Changes to an antibody Fv against MJ0774

The binder covers a short helix, the loop after it and the start of the next helix in the ArsR-type helix-turn-helix domain of MJ0774, an uncharacterized transcriptional regulator from Methanocaldococcus jannaschii. This surface sets a small hydrophobic patch beside charged and polar side chains.

Target: LTKIDEKVVKEAMHSLGISVGHQILNHLTPAQSEIVRAMAELGGSATVTQLAEYLKKSPSTIGTHLSDIYEMGYIYKEREGNNVYYKLSKELRDVLIGEDDELEM

Starting design: VH: QVQLVQSGAEVKKPGASVKVSCKGSGYTFTDYSMHWVRQAPGQRLEWIGEIFPPAGIAKYNQKFKGRVTLTVDISASTAYMELSSLRSEDTAVYYCARAVISDGGGRALDIWGQGTLVTVSS VL: DVVMTQSPLSLPVTPGEPASISCRSSQSLLDIDGVIYLNWYLQKPGQSPQLLIYGASNRASGVPDRFSGSGSGTDFTLKISRVEAEDVGVYYCMQMFHDPYTFGQGTKVEIK

Predicted structure:
């Protein structure tokens, strides 16, 4: 092996992030996993209303699951105007969305 | 005021395609599914399909799968329904309608467009 | 497909009198959480449908108190306590639980 270049190191660090993301997914219930995957399909960020509509579930059921996932530390939330957006953690984004775009954020 | 405004009436020949637009205003377009429903003369209402704007994911009544395409342009707050390989039996008024979901009331189509008459004749 | 059956299909009424429309579903519209996916629409002459009742019994915004819905499972009823001239049109029930979503045949309400 001649030399390790920056590309090889960068790919190894990304692979470790993917492993953590998979561990998070393995700890979610089926209902929680469904919501996190739906968030990914919606671009990594969604409101309760958007998730309820997308998943065809009641808003209060969605809100309860989001609160539980938030308390586990796997998603975070931000207020944008009058809406609260739930957002995937970096580790979940890495696994579910993929990633050269997130490294620049 | 929530409003859905559709494109105008169309006259088509058998075998052609038609694309109907539906522009939403007065609400957050990306929060609600858009549904399409048609009504042939003297017939009951018939559900065609739905699309959820953020995902661009459509679901179709299997009766129309392969001939109907639902799309959205989020920047224009506009949904589209395209129906191909038109037949005379496709002559109908086509409606877009917004869906809502509530805890105790389930799903409903709460706001409807004005309808678009599509006539298919040789 | 879930078949929605309305009766009567034609309902001539005298203004001021009550009217009742039945809708029967070939499968239950009740989910595990107790939510009923049955809606009622009115299509007035020359207009698009408008939502009257959702969840079998909830009046949509702006719908007068004379409209009421009831029922569960497979049997549903729309009642108009005192029919007014503006209530003429075709009434449809719709289920939004089973894919594909389906409508009843319609009940034409008209003044005698």
């Amino acid at each position: 092996l001649t030399k390790i270049d920056e590309k090889v190191v960068k790919e190894a660090m990304h692979s470790l992030g993917i492993s953590v993301g998979h561990q998070i997914l393995n700890h979610l219930t089926p209902a929680q996993s469904e919501i996190v995957r739906a968030m990914a399909e919606l671009g990594g960020s969604a409101t309760v209303t958007q998730l309820a509509e997308y998943l065809k579930k009641s808003p209060s059921t969605i809100g309860t699951h989001l609160s539980d996932i938030y308390e586990m530390g796997y998603i975070y939330k931000e207020r944008e105007g009058n809406n609260v957006y739930y957002k995937l953690s970096k580790e979940l984004r890495d696994v579910l969305i993929g990633e050269d775009d997130e490294l620049e954020m | 005021q929530v409003q859905l405004v559709q494109s105008g009436a169309e006259v088509k020949k058998p075998g052609a395609s038609v694309k109907v637009s539906c522009k939403g205003s007065g609400y957050t377009f990306t929060d609600y599914s858009m549904h399409w429903v048609r009504q042939a003369p003297g017939q009951r209402l018939e559900w065609i399909g739905e699309i959820f704007p953020p995902a661009g994911i459509a679901k179709y009544n299997q009766k129309f799968k392969g001939r109907v395409t639902l799309t959205v342009d989020i920047s224009a707050s506009t949904a589209y329904m395209e129906l191909s390989s038109l037949r005379s039996e496709d002559t109908a008024v086509y409606y877009c309608a917004r869906a809502v979901i509530s805890d105790g009331g389930g799903r409903a189509l709460d706001i409807w467009g004005q309808g678009t008459l599509v006539t298919v004749s040789s | 497909d879930v078949v929605m059956t309305q009766s009567p299909l034609s309902l001539p009424v005298t203004p001021g009198e009550p009217a009742s429309i039945s809708c029967r579903s070939s499968q239950s519209l009740l989910d595990i959480d107790g939510v009923i996916y049955l809606n009622w629409y009115l299509q007035k002459p020359g207009q698009s449908p408008q939502l009257l009742i959702y969840g079998a019994s909830n009046r949509a915004s702006g719908v007068p108190d004379r409209f009421s819905g009831s029922g569960s499972g497979t049997d549903f009823t729309l009642k108009i306590s005192r029919v007014e001239a503006e209530d003429v049109g075709v009434y449809y029930c719709m289920q939004m639980f089973h894919d594909p979503y389906t409508f009843g045949q319609g009940t034409k309400v008209e003044i005698k």

All structures and binding outcomes here are computed, and none is measured. Numbering runs sequentially along each chain.

At the start, heavy-chain Phe52 rests against target Leu42, Gln50, Glu53 and Tyr54, and heavy-chain Glu50 forms a salt bridge with target Lys56. Each step begins from the working design, the best so far.

Step 1. Relative to the starting design, heavy-chain A55R/V100I/I101A/D103E is predicted to bind far worse. Beforehand, heavy-chain Ile101 lies against target Glu53 and Lys56, and heavy-chain Asp103 hydrogen-bonds to target Ser58 and Ser60. Alanine offers less packing surface and glutamate may overreach the serines, but the variant has no reliable pose to check this against. The changes are dropped.

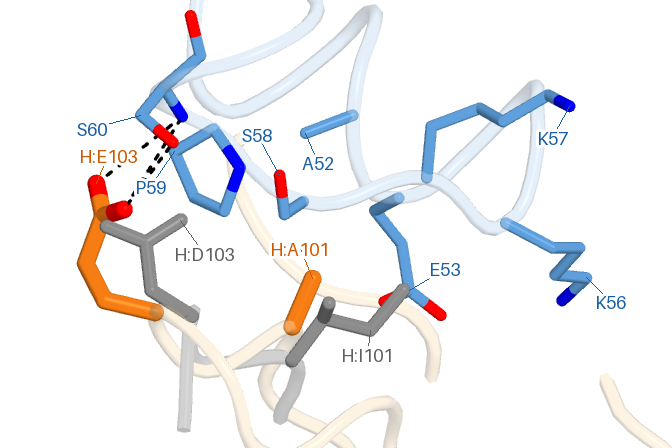
Heavy-chain I101A/D103E near target Glu53, Lys56 and Ser60, with old side chains gray, new ones orange and target residues blue. Throughout, dashed lines are the polar contacts of just the one model drawn; the text follows the consensus of the predictions, so the two can differ.

Step 2. Consider heavy-chain D31H/A55Y/I101Q/R107W. Predicted affinity falls sharply, and the starting design stays. Heavy-chain Asp31 originally hydrogen-bonds to target Gln50, while heavy-chain Ala55 and Arg107 meet target Tyr54 and Lys56, respectively. Rings at all three sites may crowd the interface, though the new placement is too uncertain to tell.

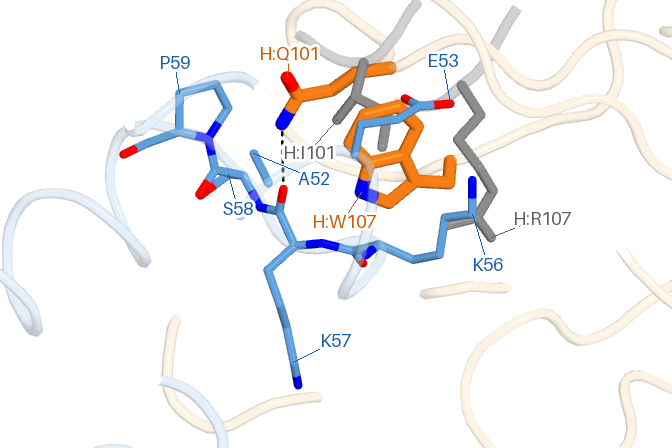
Heavy-chain I101Q/R107W near target Glu53 and Lys56.

Step 3. The predicted outcome of heavy-chain Y32T/F52V/S102Y with light-chain Y101E is a large loss of binding, so the set is discarded. No dependable pose emerges. Three of the replaced residues only graze the target, which makes the loss of the broadly packed heavy-chain Phe52 ring a plausible but unproven cause.

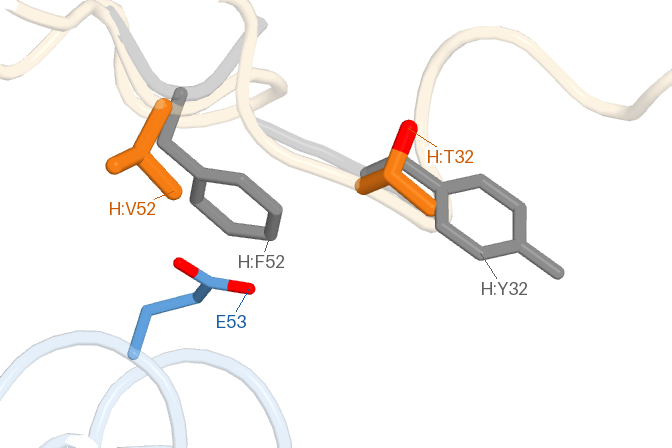
Heavy-chain Y32T/F52V with target Glu53, the old binder overlaid on the new pose.

Step 4. Relative to the working design, heavy-chain Y32H is predicted to bind slightly better, and it is kept. Either ring at this CDR-H1 position only brushes target Glu53, so direct contact does not explain the gain. Elsewhere, heavy-chain Ile101 gains packing against target Ala52 and Lys57, and heavy-chain Glu50 is no longer close to the like-charged target Glu53. These shifts may outweigh the weakened contact between heavy-chain Pro54 and target Leu42.

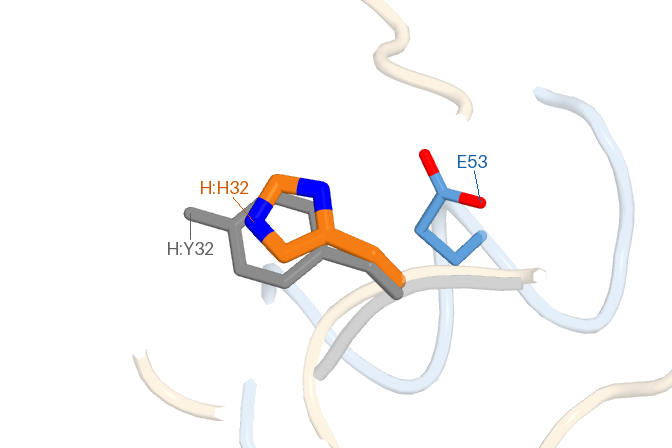
Heavy-chain Y32H beside target Glu53.

Step 5. Consider heavy-chain P54L/I101S/S102V/R107I. Predicted affinity rises, and all four changes carry forward. Heavy-chain Leu54 settles against target Gln50, and heavy-chain Ile107 keeps the contact with target Lys56 without arginine's positive charge. In CDR-H3, heavy-chain Ser101 hydrogen-bonds through its backbone to target Glu53 and also bonds to the backbone of target Lys57. Heavy-chain His32 gains a bond to Glu53 as heavy-chain Ser33 loses its own. A better polar fit may be responsible, but no single change can claim it.

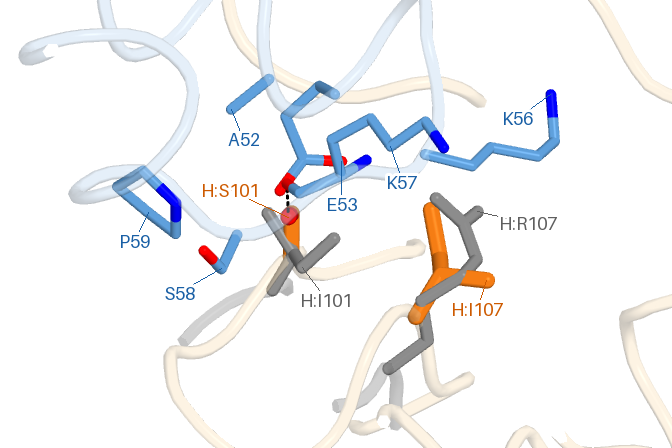
Heavy-chain I101S/R107I near target Ala52, Glu53, Lys56 and Lys57.

Step 6. The computed outcome of heavy-chain F52Y/I57T/S101R/I107G is little difference in binding, and the working design stands. Heavy-chain Arg101 forms a salt bridge with target Glu53 but approaches the positive target Lys56. Heavy-chain Tyr52 bonds to the backbone of target Gln50, while the smaller residues at heavy-chain 57 and 107 give up packing. Gains and losses may cancel.

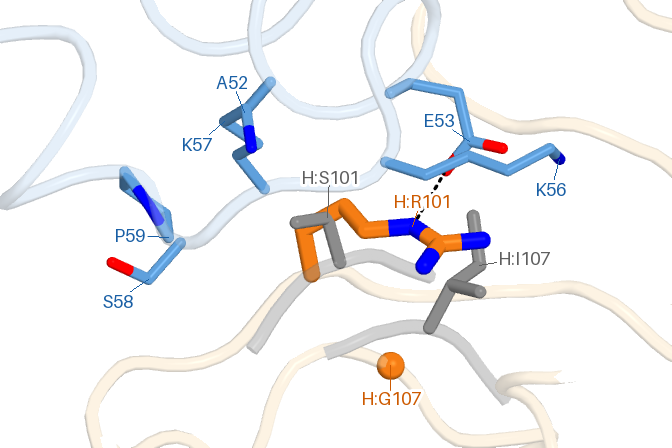
Heavy-chain S101R/I107G near target Glu53, Lys56 and Pro59.

Step 7. Against the working design, heavy-chain S101P is expected to bind worse and is dropped. Proline adds packing against target Thr49 and Pro59, but the position's hydrogen bonds to target Glu53 and Lys57 disappear. Proline has neither a backbone NH nor a hydroxyl, and extra packing apparently cannot replace a polar link here.

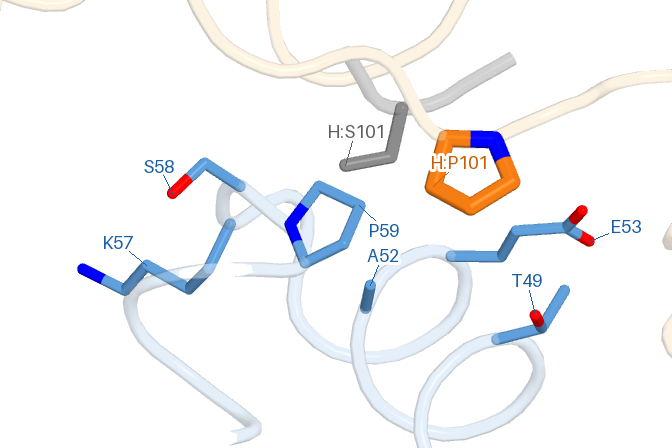
Heavy-chain S101P among target Thr49, Glu53, Lys57 and Pro59.

Step 8. Consider heavy-chain D31H/H32Y/L54W/A99R. Modelled affinity drops steeply, and nothing is kept. The set replaces heavy-chain Asp31 and His32, which hydrogen-bond to target Gln50 and Glu53, and adds two bulky residues. Lost bonds or crowding could be responsible, but there is no trustworthy pose to distinguish them.

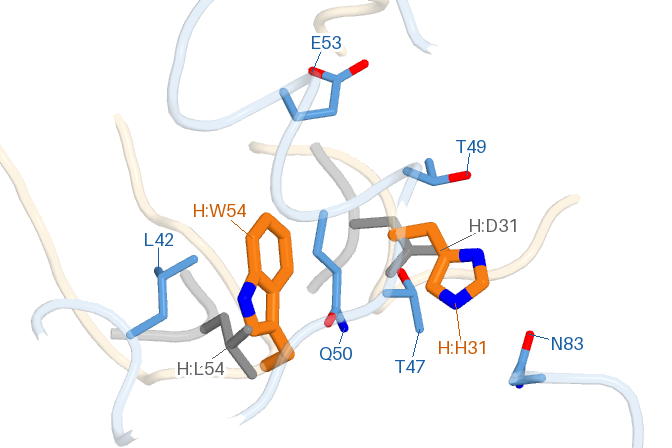
Heavy-chain D31H/L54W near target Leu42, Thr49 and Gln50.

Step 9. For heavy-chain I57K/V100R/S101I with light-chain F97L, predicted engagement of the target is about unchanged, so the working design stays. Heavy-chain Lys57 trades packing against target Glu41 and Tyr54 for a salt bridge to that glutamate, perhaps an even exchange. Heavy-chain Ile101 retains the backbone bond to target Glu53, suggesting that serine itself is not essential. The other two sites make little or no contact.

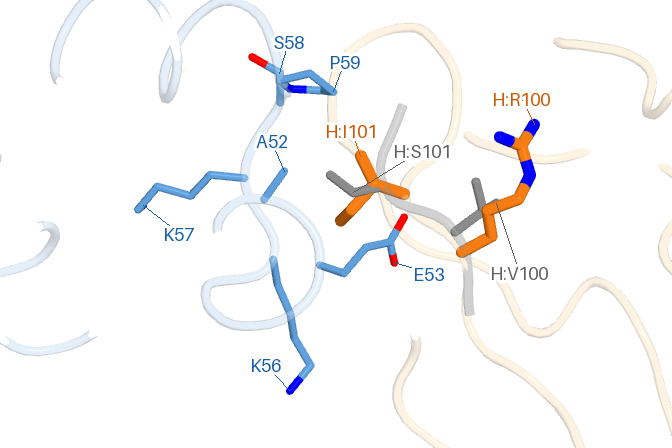
Heavy-chain V100R/S101I near target Glu53 and Lys56.

Step 10. Relative to the working design, heavy-chain L54N/K59E/A99I with light-chain Y37E is predicted to bind worse and is set aside. The binder adopts a different pose, with heavy-chain Asn54 meeting target Tyr70, Glu71 and Lys77. Light-chain residue 37 exchanges its bond to the backbone of target Lys56 for one to target Thr61. With the whole interface shifted, any benefit of removing heavy-chain Lys59 from beside the like-charged target Lys56 cannot be judged.

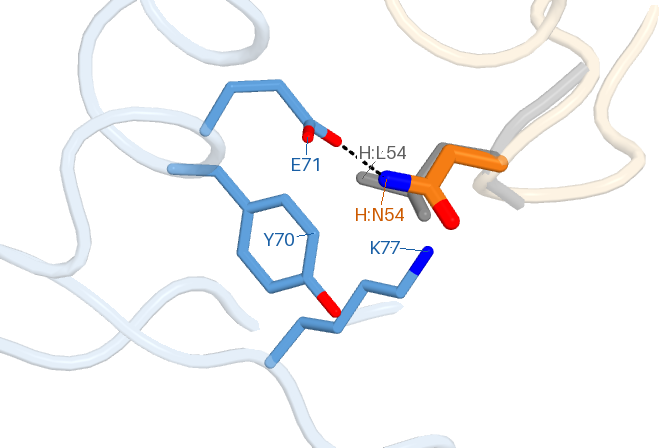
Heavy-chain L54N with target Tyr70, Glu71 and Lys77, the old binder overlaid on the new pose.

Step 11. Consider heavy-chain H32Y/L54P/S101I/I107R. Predicted affinity is greatly lowered, and these returns to starting residues are rejected. Heavy-chain positions 32 and 101 lose their hydrogen bonds to target Glu53, while positions 54 and 107 loosen against target Gln50 and Lys56. Heavy-chain Ser33 regains its bonds to Glu53, apparently without making up the difference.

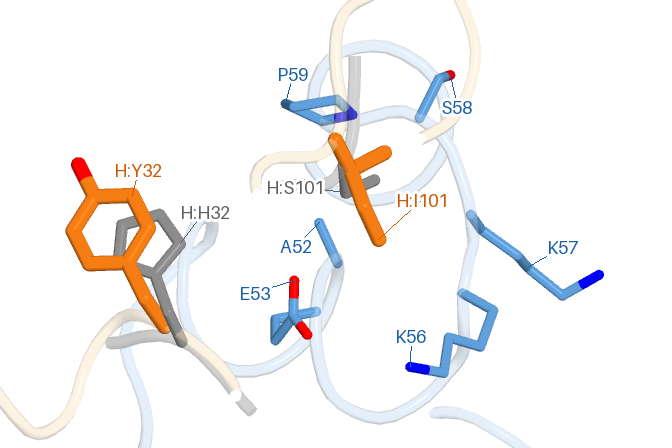
Heavy-chain H32Y/S101I near target Ala52, Glu53 and Lys56.

Step 12. The modelled outcome of heavy-chain D31Y/I57R/A99R with light-chain D33Q is a large loss of binding, and the set is dropped. It removes the salt bridge from light-chain Asp33 to target Lys57, as well as heavy-chain Asp31. Losing two acids and adding two arginines may suit the target's lysine-bearing loop poorly, although the new pose is too doubtful to interpret.

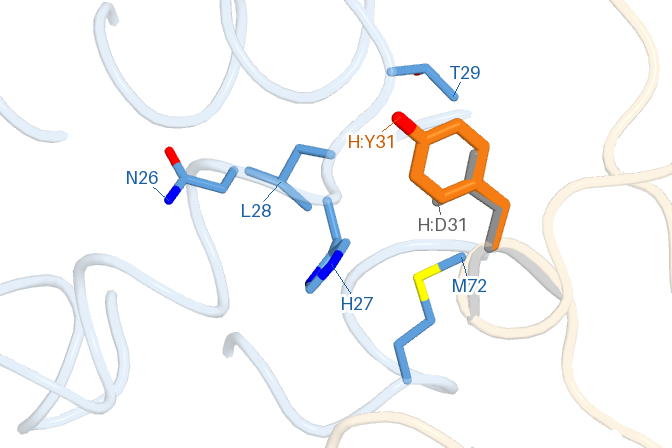
Heavy-chain D31Y with target Asn26, His27 and Met72, the old binder overlaid on the new pose.

Step 13. Relative to the working design, heavy-chain A55V/I57K/V100N/A108L is predicted to bind far better and is adopted. Heavy-chain Lys57 forms a salt bridge with target Glu41 and also lies against and hydrogen-bonds to target Tyr54, a fit that suits lysine's long stem and charged tip. Heavy-chain Val55 maintains contact with target Leu42, and the backbones of heavy-chain Asn100 and Ser33 gain bonds to target Glu53. Heavy-chain Leu108 makes no lasting contact. I57K also appears in the neutral step 9, so the gain probably depends on the accompanying changes.

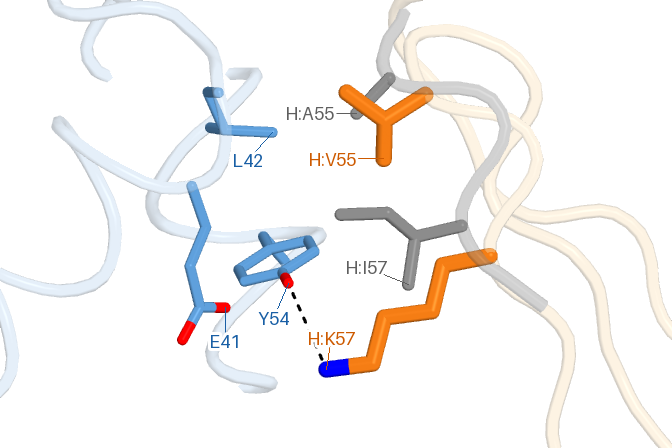
Heavy-chain A55V/I57K near target Glu41, Leu42 and Tyr54.

Step 14. Consider heavy-chain A58T/N100R/S101I with light-chain I36T. Predicted affinity stays about level, and the changes are not kept. Heavy-chain position 100 loses its backbone bond to target Glu53, and the salt bridge to target Glu41 goes. Possibly in compensation, heavy-chain Ile101 keeps its backbone bond while packing against target Lys56 and Lys57, and light-chain Tyr101 gains a bond to target Lys56. Neither threonine steadily touches the target.

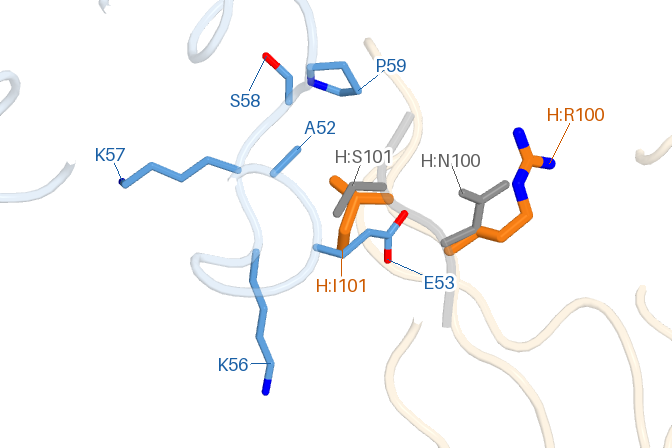
Heavy-chain N100R/S101I near target Glu53, Lys56 and Lys57.

The best design comes from step 13 and carries heavy-chain Y32H/P54L/A55V/I57K/V100N/I101S/S102V/R107I/A108L with the original light chain. Its interface is modelled with confidence, and it is predicted to bind far better than the start.

Final design: VH: QVQLVQSGAEVKKPGASVKVSCKGSGYTFTDHSMHWVRQAPGQRLEWIGEIFPLVGKAKYNQKFKGRVTLTVDISASTAYMELSSLRSEDTAVYYCARANSVDGGGILLDIWGQGTLVTVSS VL: DVVMTQSPLSLPVTPGEPASISCRSSQSLLDIDGVIYLNWYLQKPGQSPQLLIYGASNRASGVPDRFSGSGSGTDFTLKISRVEAEDVGVYYCMQMFHDPYTFGQGTKVEIK

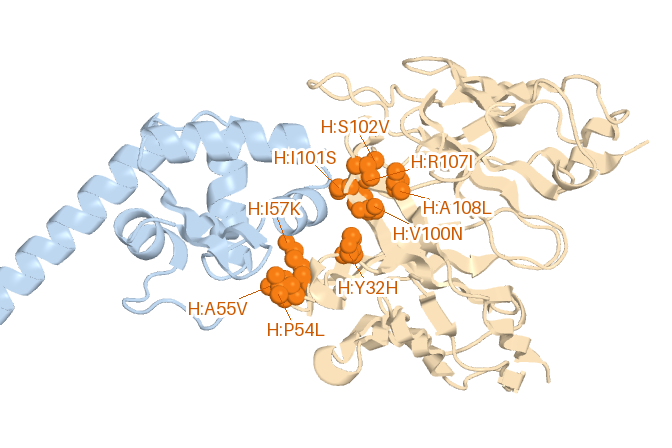
The final complex, with the target pale blue, the binder pale orange and side chains that differ from the start as orange spheres.

The predictions favor a binder that surrounds target Glu53 with hydrogen bonds, here from heavy-chain His32 and the backbones of heavy-chain residues 33, 100 and 101. Serine suits position 101, with isoleucine or arginine tolerated in some combinations. Along the same helix, the favored heavy chain has aspartate at 31 and leucine at 54 for target Gln50, an aromatic ring at 52, a small hydrophobic residue at 55 for target Leu42, and lysine at 57 reaching both target Glu41 and Tyr54.

At the loop, the favored design meets target Lys56 with heavy-chain Glu50 and Ile107 and light-chain Tyr37 and Tyr101, and target Lys57 with light-chain Asp31 and Asp33. Heavy-chain Asp103 holds target Ser60 just beyond. The predictions disfavor proline at heavy-chain 101. They also disfavor sets that replace heavy-chain Asp31, shrink heavy-chain Phe52 or enlarge heavy-chain Ala99, though none of those changes is tested alone.